Client: The target is a response regulatory domain-containing protein from Undibacterium, with this sequence: MGNTSTWIAVIDHDAATREALVTLLGTMEWKALSFSSGYLFIDSLRFTQPDCIILDLHMPYMSGFTIMSKLGQLAKKIPVIVLTRHELTEDFKQACLSSAVAILQKPIDEQALNTAIKKALNKKLASFSASRLAI

The starting antibody Fv, numbered sequentially along each chain, is: VH: EVKLVESGGGLVKLGGSLKLSCAASGFTSRGDWDSWVRQTPEKRLELVAAIFSFTGKTYYPDTVKGLFTISRDNAKNTLYLQMSRLKSEDTALYYCTRLQYGTPDTPLTEYWGQGTSVTVSS VL: DIVLTQSTSSLSASLGDRVTITCRASQDIKGFLSWYQQRPDGTVKLLIYYTDQLASGVPSRFSGSGSGTDYSLTITNLEQEDIATYFCQQGFNRPSFTFGGGTKLEIK

The two are predicted to dock like this:
């Protein structure tokens, strides 16, 4: 799906991680724009929204959990892929999967990331179709 | 030193057309959101066009949709506003603005020019 | 369109004072409320975004607050350079981002 308007938001406080992810996404032919804080990302939603979000959970000031909660409060149906360094306990997975389409453990496997993005973009299309049918 | 400079304003007859320009200089990166905001003689501020630089997607309020067109020349680092079928209520001081979200770990910055005056006469 | 009302169009205060400027939205704007300063020479500056976040270069004596439909800008330790007109702006309902009518602050 080579839509020139499709773009991915990367939200991570660590500059090296942001740069590495944007570069990796570029080699996979995905357009990506990064944000260093949750506040900057949330404010940007007043103009436009990404087709998919790649989100680090553990950030200062506004955590990834807070960002997902705010997206729900804003009724934004943007698929979220969570990145984490933490072990995936059942409680942690349940907390994330109610709001995210995938959880990836760092260090990130390139193929797993690409699969998660394709799943996220496909889920966005399915959710849009279901919404029209349910009236 | 960063700055935005608007030009192309002036006196124009009712129903006429005008193209405004905004030259950006001194910037090390492109803006994420560039826009045109006008201030009417009654001192009210109104957004009239915006463009998301990354995708080129544009936004217009209903009052000017189909009448104004925002565009950007990245090579010249210049923002444009094409206005057509001008009405008396389009008389205003037109500012260009640049908002940057995608910069490194700095607080949000929004730059404004000094404005260019448009007067629509009957 | 979402209407923003700044009920006070003009405000007079003394140097060193604390002043509060209010802005009411016609509907819940989910915290997408910014504050702008326009000085007498026409220079415009973003002060606050997303309710209470300071923009670059803005002194900490400026602060924002609010939720839902009711928002305010507070300036403490008022200085001569704060003579300006202050506008609120909502960014919730694209593409009809709207501004309040402004509150002119004068130092007596």
């Amino acid at each position: 799906m080579g839509n020139t308007s499709t773009w991915i938001a990367v939200i991570d406080h660590d500059a090296a991680t942001r740069e590495a992810l944007v570069t990796l996404l570029g080699t996979m032919e995905w357009k990506a724009l990064s944000f260093s804080s949750g506040y900057l990302f949330i404010d940007s939603l007043r103009f436009t929204q990404p087709d998919c979000i790649i989100l680090d959970l553990h950030m200062p000031y506004m955590s990834g959990f807070t960002i997902m909660s705010k997206l729900g409060q804003l009724a934004k149906k943007i698929p979220v892929i969570v990145l984490t360094r933490h072990e995936l306990t059942e409680d942690f997975k349940q907390a994330c999967l109610s709001s995210a389409v995938a959880i990836l453990q760092k260090p990130i496997d390139e193929q797993a990331l690409n699969t998660a993005i394709k799943k996220a973009l496909n889920k966005k299309l399915a959710s849009f179709s279901a919404s029209r049918l349910a009236i | 030193e960063v700055k935005l400079v608007e030009s192309g304003g002036g006196l124009v007859k009712l129903g006429g057309s005008l193209k405004l320009s905004c030259a950006a200089s001194g910037f090390t990166s492109r803006g994420d959101w560039d826009s045109w905001v006008r201030q009417t003689p009654e001192k009210r501020l109104e957004l009239v066009a915006a463009i998301f630089s990354f995708t080129g997607k544009t936004y217009y309020p209903d009052t000017v949709k189909g009448l104004f067109t925002i565009s950007r020349d990245n090579a010249k680092n210049t923002l444009y506003l094409q206005m057509s079928r001008l009405k008396s209520e389009d008389t205003a001081l037109y500012y260009c603005t640049r908002l940057q979200y995608g910069t490194p770990d700095t607080p949000l910055t929004e730059y404004w020019g000094q404005g260019t005056s448009v007067t629509v006469s009957s | 369109d979402i209407v923003l009302t700044q009920s006070t169009s003009s405000l007079s205060a003394s140097l060193g004072d604390r002043v509060t400027i209010t802005c009411r939205a016609s509907q819940d704007i989910k915290g997408f409320l910014s504050w702008y300063q326009q000085r007498p020479d026409g220079t415009v500056k973003l002060l606050i975004y997303y309710t209470d976040q300071l923009a670059s270069g803005v002194p900490s004596r400026f602060s924002g607050s609010g939720s839902g439909t009711d928002y305010s800008l507070t300036i403490t330790n008022l200085e001569q350079e704060d003579i300006a007109t202050y506008f609120c702006q909502q960014g919730f309902n694209r593409p009809s981002f709207t501004f309040g009518g402004g509150t002119k602050l004068e130092i007596k």

Consultant: The structures are predictions, and every verdict on binding is computed from their interfaces rather than measured.

Client: The first variant swaps VH Trp33 to Ile in CDR-H1. The tryptophan rests against the target's Phe47 and Thr48.

Consultant: It ranks better and becomes the running best. VH Ile33 keeps only the target's Phe47. VH Phe54 gains the target's Leu33 and VL Tyr49 its Tyr39, although VH Tyr59 and VH Tyr101 lose some contact. A smaller hydrophobic side chain may let the surrounding residues settle closer.

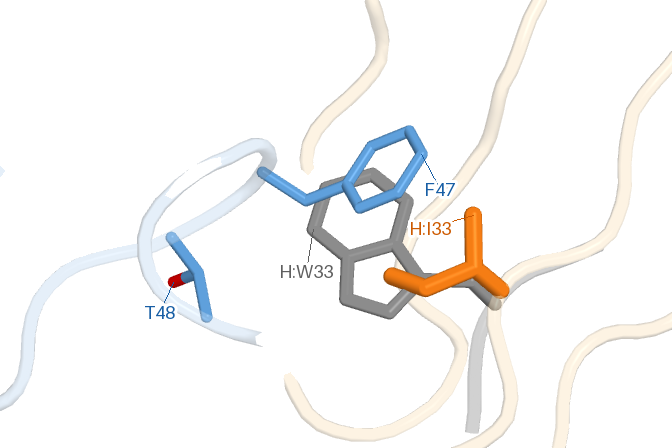
VH Trp33 to Ile beside Phe47 and Thr48, with the old side chain gray, the new one orange and target residues blue. Here and below, any dashes link polar atoms that lie close in one sampled model; the text follows the consensus of the predictions, so the two can differ.

Client: What about VH Phe54 to Leu in CDR-H2? It lies on the target's strand residues Trp7, Lys31, Ala32 and Leu33, with a backbone hydrogen bond to Lys31.

Consultant: The calculation favors it, so it carries forward. Leucine gives up Leu33 and that bond, while VH Asp32 picks up the target's Leu33 and VH Thr55 reaches its Ser5. This patch seems to suit a nonpolar group smaller than a ring.

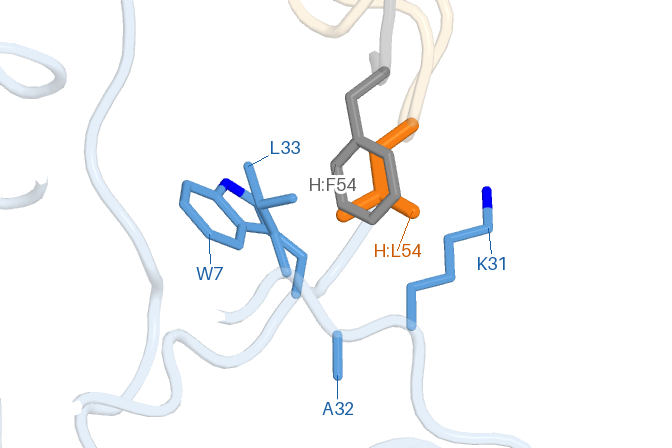
VH Phe54 to Leu with target Trp7, Lys31, Ala32 and Leu33.

Client: And VL Gly91 to His in CDR-L3, where glycine only grazes the target's Arg46?

Consultant: That comes out far behind in the prediction. Histidine merely brushes the target's Asp43, and VL Phe32 loses Arg46, though VH Ala50 gains the target's Phe47. There is probably little room for a ring here.

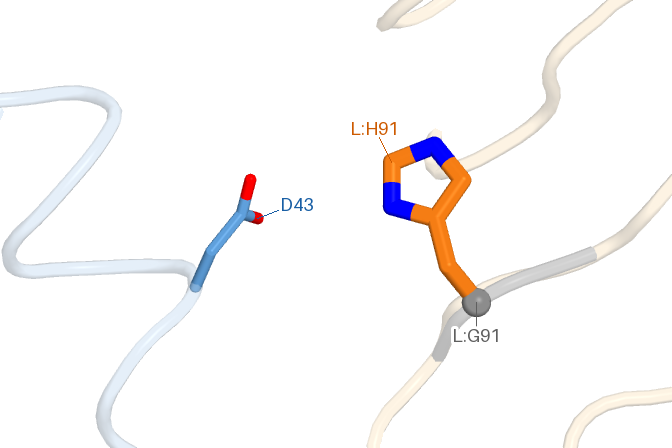
VL Gly91 to His near target Asp43, with the old binder laid onto the new pose.

Client: VL Gln53, in CDR-L2, leans on the target's Tyr39. How does Gln53 to Arg fare?

Consultant: It is predicted to bind far worse. No reliable pose emerges, so contacts cannot explain it. Extra length or positive charge may be unwelcome here, but that is a guess.

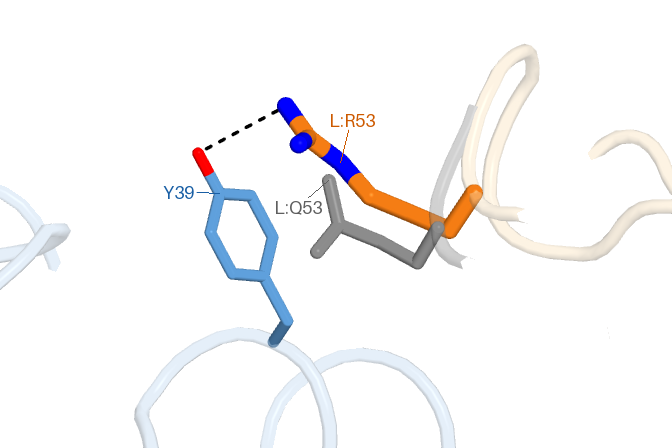
VL Gln53 to Arg beside target Tyr39.

Client: Suppose VL Gln53 to Phe, at that same Tyr39 contact, comes with VL Phe97 to Ile. That CDR-L3 ring sits against the target's Arg46 and Phe47.

Consultant: The pair ranks far worse, and the complex cannot be placed with confidence. Losing a flat ring against arginine and phenylalanine could be costly, as could added bulk at VL 53. Their effects cannot be separated.

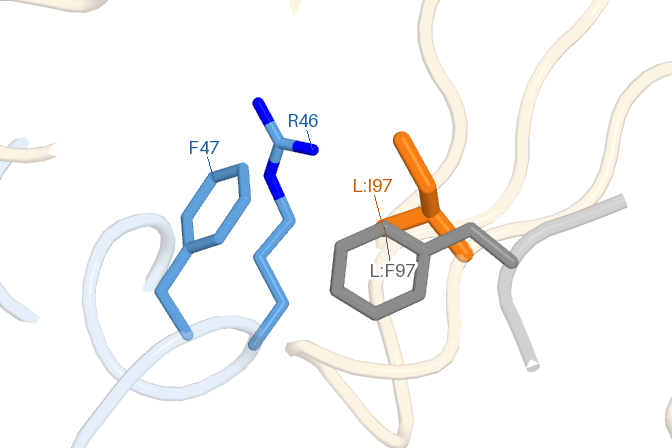
VL Phe97 to Ile with target Arg46 and Phe47, laid onto the earlier design's pose.

Client: What happens with VL Tyr49 to Lys? This framework tyrosine covers Tyr39, Leu40 and Asp43 on a target helix.

Consultant: It is disfavored by the calculation. Lysine forms a salt bridge with Asp43, but abandons Tyr39 and Leu40 and brings its charge near the target's positive Arg46. VH Leu99 also loses the target's Phe47. The ion pair apparently cannot repay the lost packing.

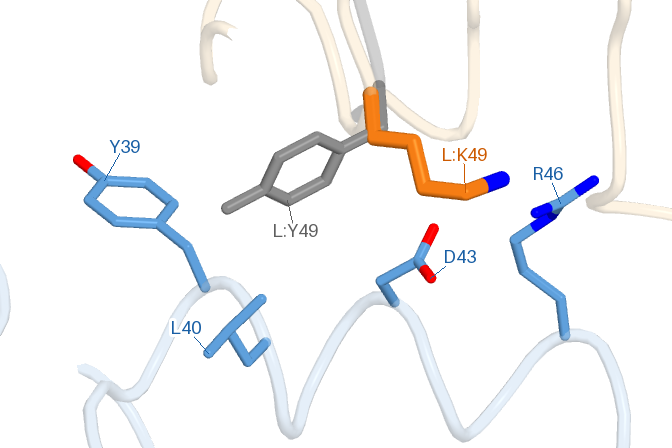
VL Tyr49 to Lys among target Tyr39, Leu40, Asp43 and Arg46.

Client: In CDR-H3, take VH Leu99 to Ile with VH Pro107 to Ser. The leucine touches the target's Phe47, and the proline has no steady partner.

Consultant: This variant comes out ahead in the prediction and is the new running best. Isoleucine holds Phe47, and serine skims the target's Leu40. VH Ala50 gains Phe47, VH Tyr101 reaches the target's Leu33, and the VH Asp105 backbone bonds to its Ser36, while VL Tyr49 loses Leu40. The loop may sit more comfortably, though neither swap can be credited alone.

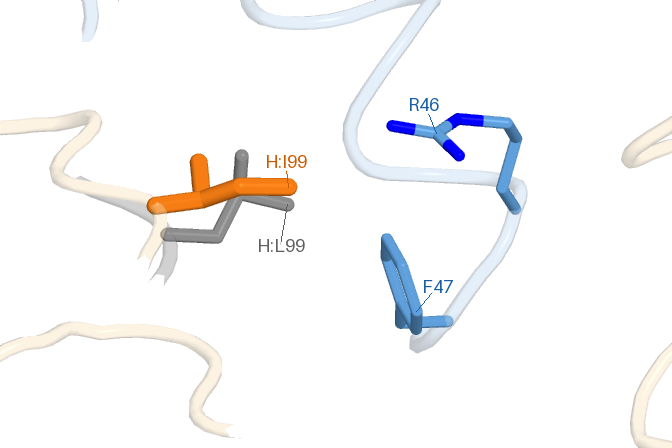
VH Leu99 to Ile beside target Arg46 and Phe47.

Client: How about VH Tyr59 to Ile in CDR-H2? The tyrosine hydrogen-bonds to the backbone of the target's Phe47.

Consultant: It ranks about the same, and the running best stays. Isoleucine contacts Phe47 without that bond, and VL Arg94 loses its own bond to the same backbone. Nonpolar contact may roughly offset these losses.

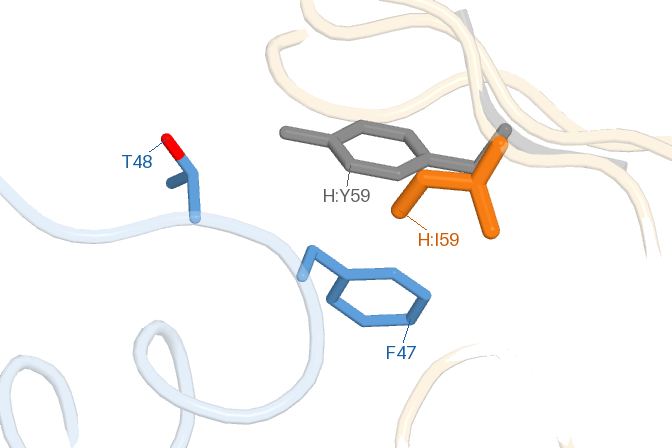
VH Tyr59 to Ile near target Phe47 and Thr48.

Client: And VH Thr106 to Asp in CDR-H3, where the backbone bonds to the target's Ser37?

Consultant: The prediction is essentially unchanged, so it is not kept. Aspartate only lightly meets the target's Ser36, Ser37 and Leu40. VL Tyr49 regains Leu40, and VL Arg94 moves its hydrogen bond from the target's Phe47 backbone to that of Leu45. These small exchanges seem to cancel.

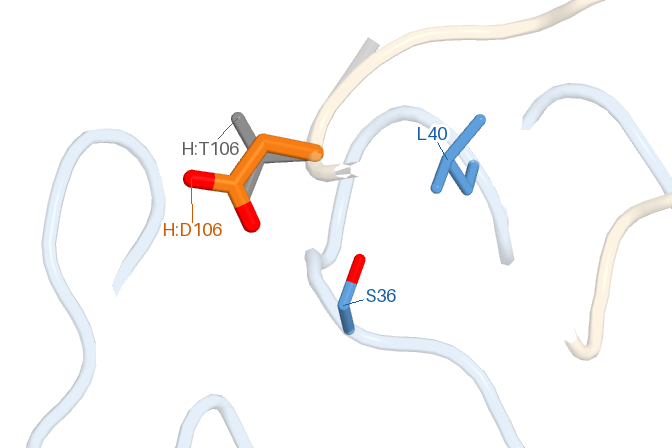
VH Thr106 to Asp near target Ser36 and Leu40.

Client: Consider VH Leu54 to Asp with VL Arg94 to Phe. The leucine lies on the target's Trp7, Lys31 and Ala32. The CDR-L3 arginine touches its Phe47 and Thr48 and bonds to the Phe47 backbone.

Consultant: Together they are predicted to bind far worse, with no trustworthy pose. Aspartate puts charge where nonpolar packing was, and phenylalanine cannot supply the arginine's hydrogen bond. Either or both could be responsible.

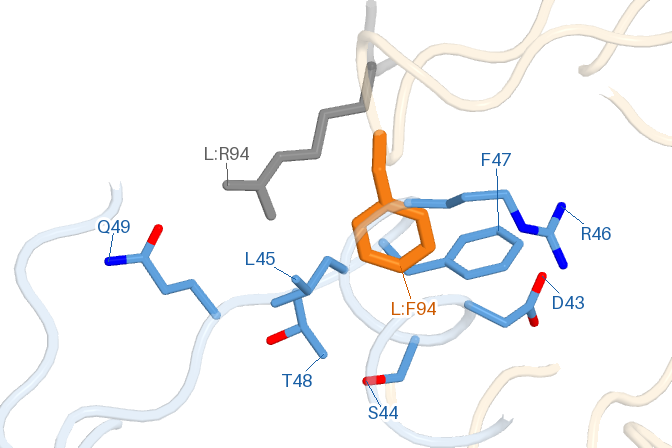
VL Arg94 to Phe along target Asp43 through Gln49, laid onto the earlier design's pose.

Client: What of VH Thr55 to Arg with VH Gly102 to Leu? The CDR-H2 threonine touches the target's Ser5 and Trp7, and the CDR-H3 glycine just grazes its Leu33 and Ser34.

Consultant: That combination ranks worse. Arginine keeps Trp7 and bonds to the Ser5 backbone, while leucine only brushes the target's Arg18 and Ser34. VH Tyr101 loses Leu33, and VH Asp105 loses its bond to the target's Ser36. CDR-H3 may be pushed out of place, but neither swap is tested alone.

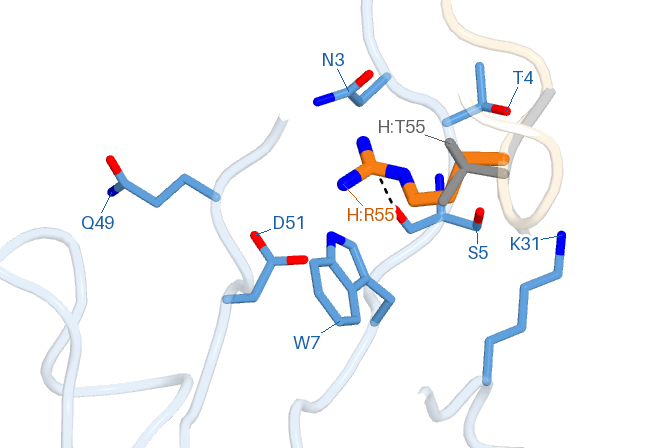
VH Thr55 to Arg with nearby target residues including Ser5, Trp7 and Lys31.

Client: How does VH Leu54 to Arg do by itself, starting from those contacts with the target's Trp7, Lys31 and Ala32?

Consultant: It falls behind in the prediction. Arginine bonds to the Ala32 backbone and reaches the target's Leu33, but leaves Trp7 and Lys31. Covering those two probably matters more than the new bond.

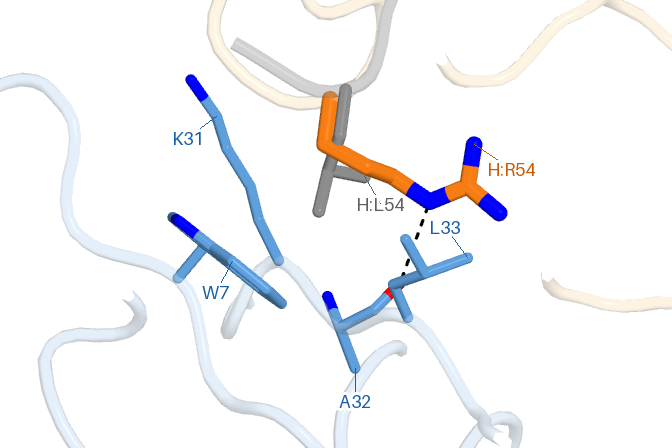
VH Leu54 to Arg with target Trp7, Lys31, Ala32 and Leu33.

Client: And VH Leu54 to Val, on the same patch?

Consultant: It ranks about level, so leucine stays. Valine loses the target's Ala32 but retains Trp7 and Lys31, which supports the idea that a modest hydrophobic side chain on those two is enough.

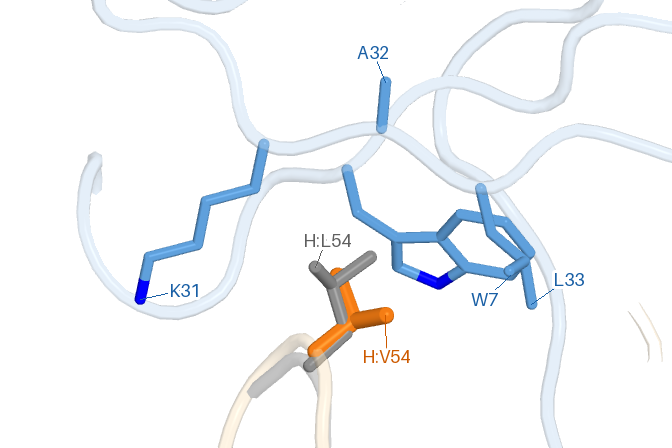
VH Leu54 to Val with target Trp7, Lys31, Ala32 and Leu33.

Client: VL Tyr49 now rests on the target's Tyr39 and Asp43. What does Tyr49 to Phe do?

Consultant: The calculation has no real preference, and tyrosine remains. Phenylalanine makes the same contacts, suggesting that the ring does the work and the hydroxyl adds little.

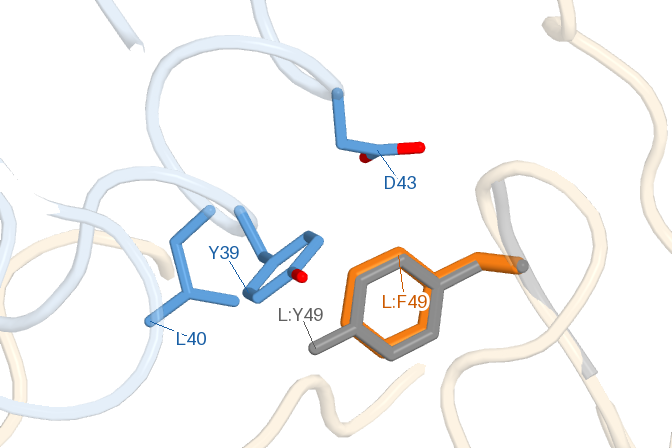
VL Tyr49 to Phe beside target Tyr39, Leu40 and Asp43.

Client: What about VL Tyr49 to Lys on the present running best, replacing that ring against Tyr39 and Asp43?

Consultant: Here it is strongly disfavored by the calculation. The salt bridge to the target's Asp43 forms again, but Tyr39 is lost and the pose shifts. VH Phe52 leaves the target's Trp7 and Leu33, VH Asp32 also leaves Leu33, and VH Leu54 gains its Phe35. The ring may help orient the whole Fv.

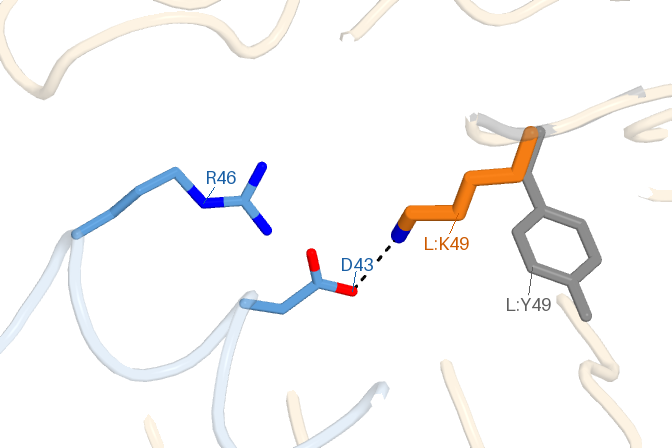
VL Tyr49 to Lys near target Asp43 and Arg46, with the old binder laid onto the new pose.

Client: Take VH Leu108 to Phe with VL Lys30 to Tyr. The CDR-H3 leucine touches the target's Leu40, and the CDR-L1 lysine its Leu74.

Consultant: This variant ranks far worse. Both rings keep those partners, and phenylalanine adds the target's Asp43. However, VH Tyr101 loses the target's Leu33, and VL Arg94 loses its bond to the Phe47 backbone. Crowding is plausible, but the contacts explain neither the size of the drop nor which swap causes it.

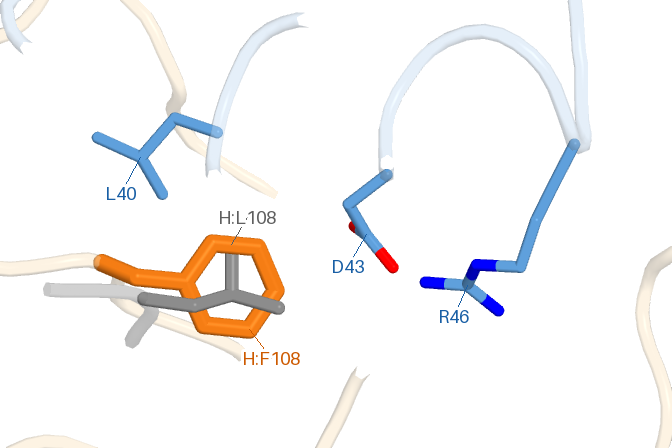
VH Leu108 to Phe with target Leu40, Asp43 and Arg46.

Client: And VH Phe52 to Asp in CDR-H2? That ring spans the target's Trp7, Leu33 and Thr48.

Consultant: It is predicted to bind worse. Aspartate hydrogen-bonds to Thr48 but gives up Trp7 and Leu33, and VH Leu54 loses the target's Ala32. A short, charged side chain likely leaves this hydrophobic patch poorly covered.

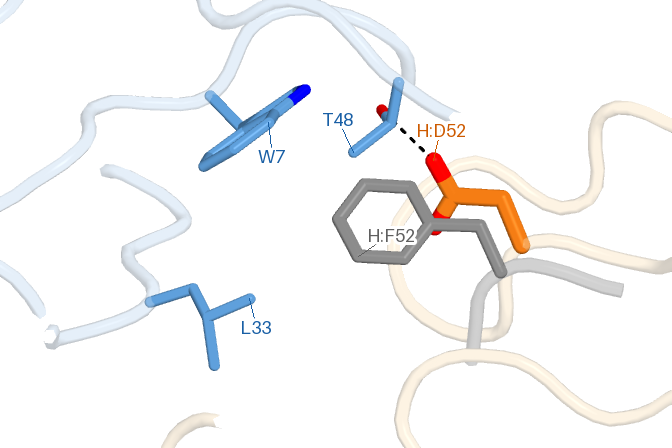
VH Phe52 to Asp with target Trp7, Leu33 and Thr48.

Client: Which design is best overall?

Consultant: The one carrying Trp33 to Ile, Phe54 to Leu, Leu99 to Ile and Pro107 to Ser, all in VH. It ranks far better than the start, and its predicted interface is confident. Its sequence is: VH: EVKLVESGGGLVKLGGSLKLSCAASGFTSRGDIDSWVRQTPEKRLELVAAIFSLTGKTYYPDTVKGLFTISRDNAKNTLYLQMSRLKSEDTALYYCTRIQYGTPDTSLTEYWGQGTSVTVSS VL: DIVLTQSTSSLSASLGDRVTITCRASQDIKGFLSWYQQRPDGTVKLLIYYTDQLASGVPSRFSGSGSGTDYSLTITNLEQEDIATYFCQQGFNRPSFTFGGGTKLEIK

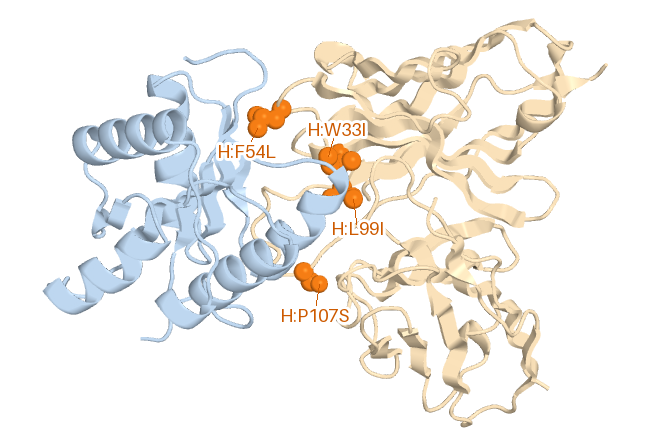
The final complex, with the target pale blue, the binder pale orange and side chains that differ from the start as orange spheres.

Client: What does this target want from a binder?

Consultant: The predictions favor nonpolar cover around the target's Phe47, with isoleucine at VH 33 and VH 99, and VL Phe97 and VL Arg94 alongside. On the strand patch around the target's Trp7, Lys31 and Leu33, they favor a ring at VH 52 and a compact hydrophobic residue, leucine or valine, at VH 54.

Along the target's helix from Tyr39 to Arg46, the modelled interface uses aromatics. VL 49 accepts tyrosine or phenylalanine. VH Tyr101, which hydrogen-bonds to the target's Asp43, lies there with VL Phe32 and VL Tyr50, though these are never swapped. VH 59 and VH 106 tolerate the swaps tried.

The predictions favor keeping VL Gly91 small and VL Gln53 as it is. Above all, they weigh against charged replacements at VH 52, VH 54 and VL 49, where a new hydrogen bond or salt bridge does not appear to make up for lost packing.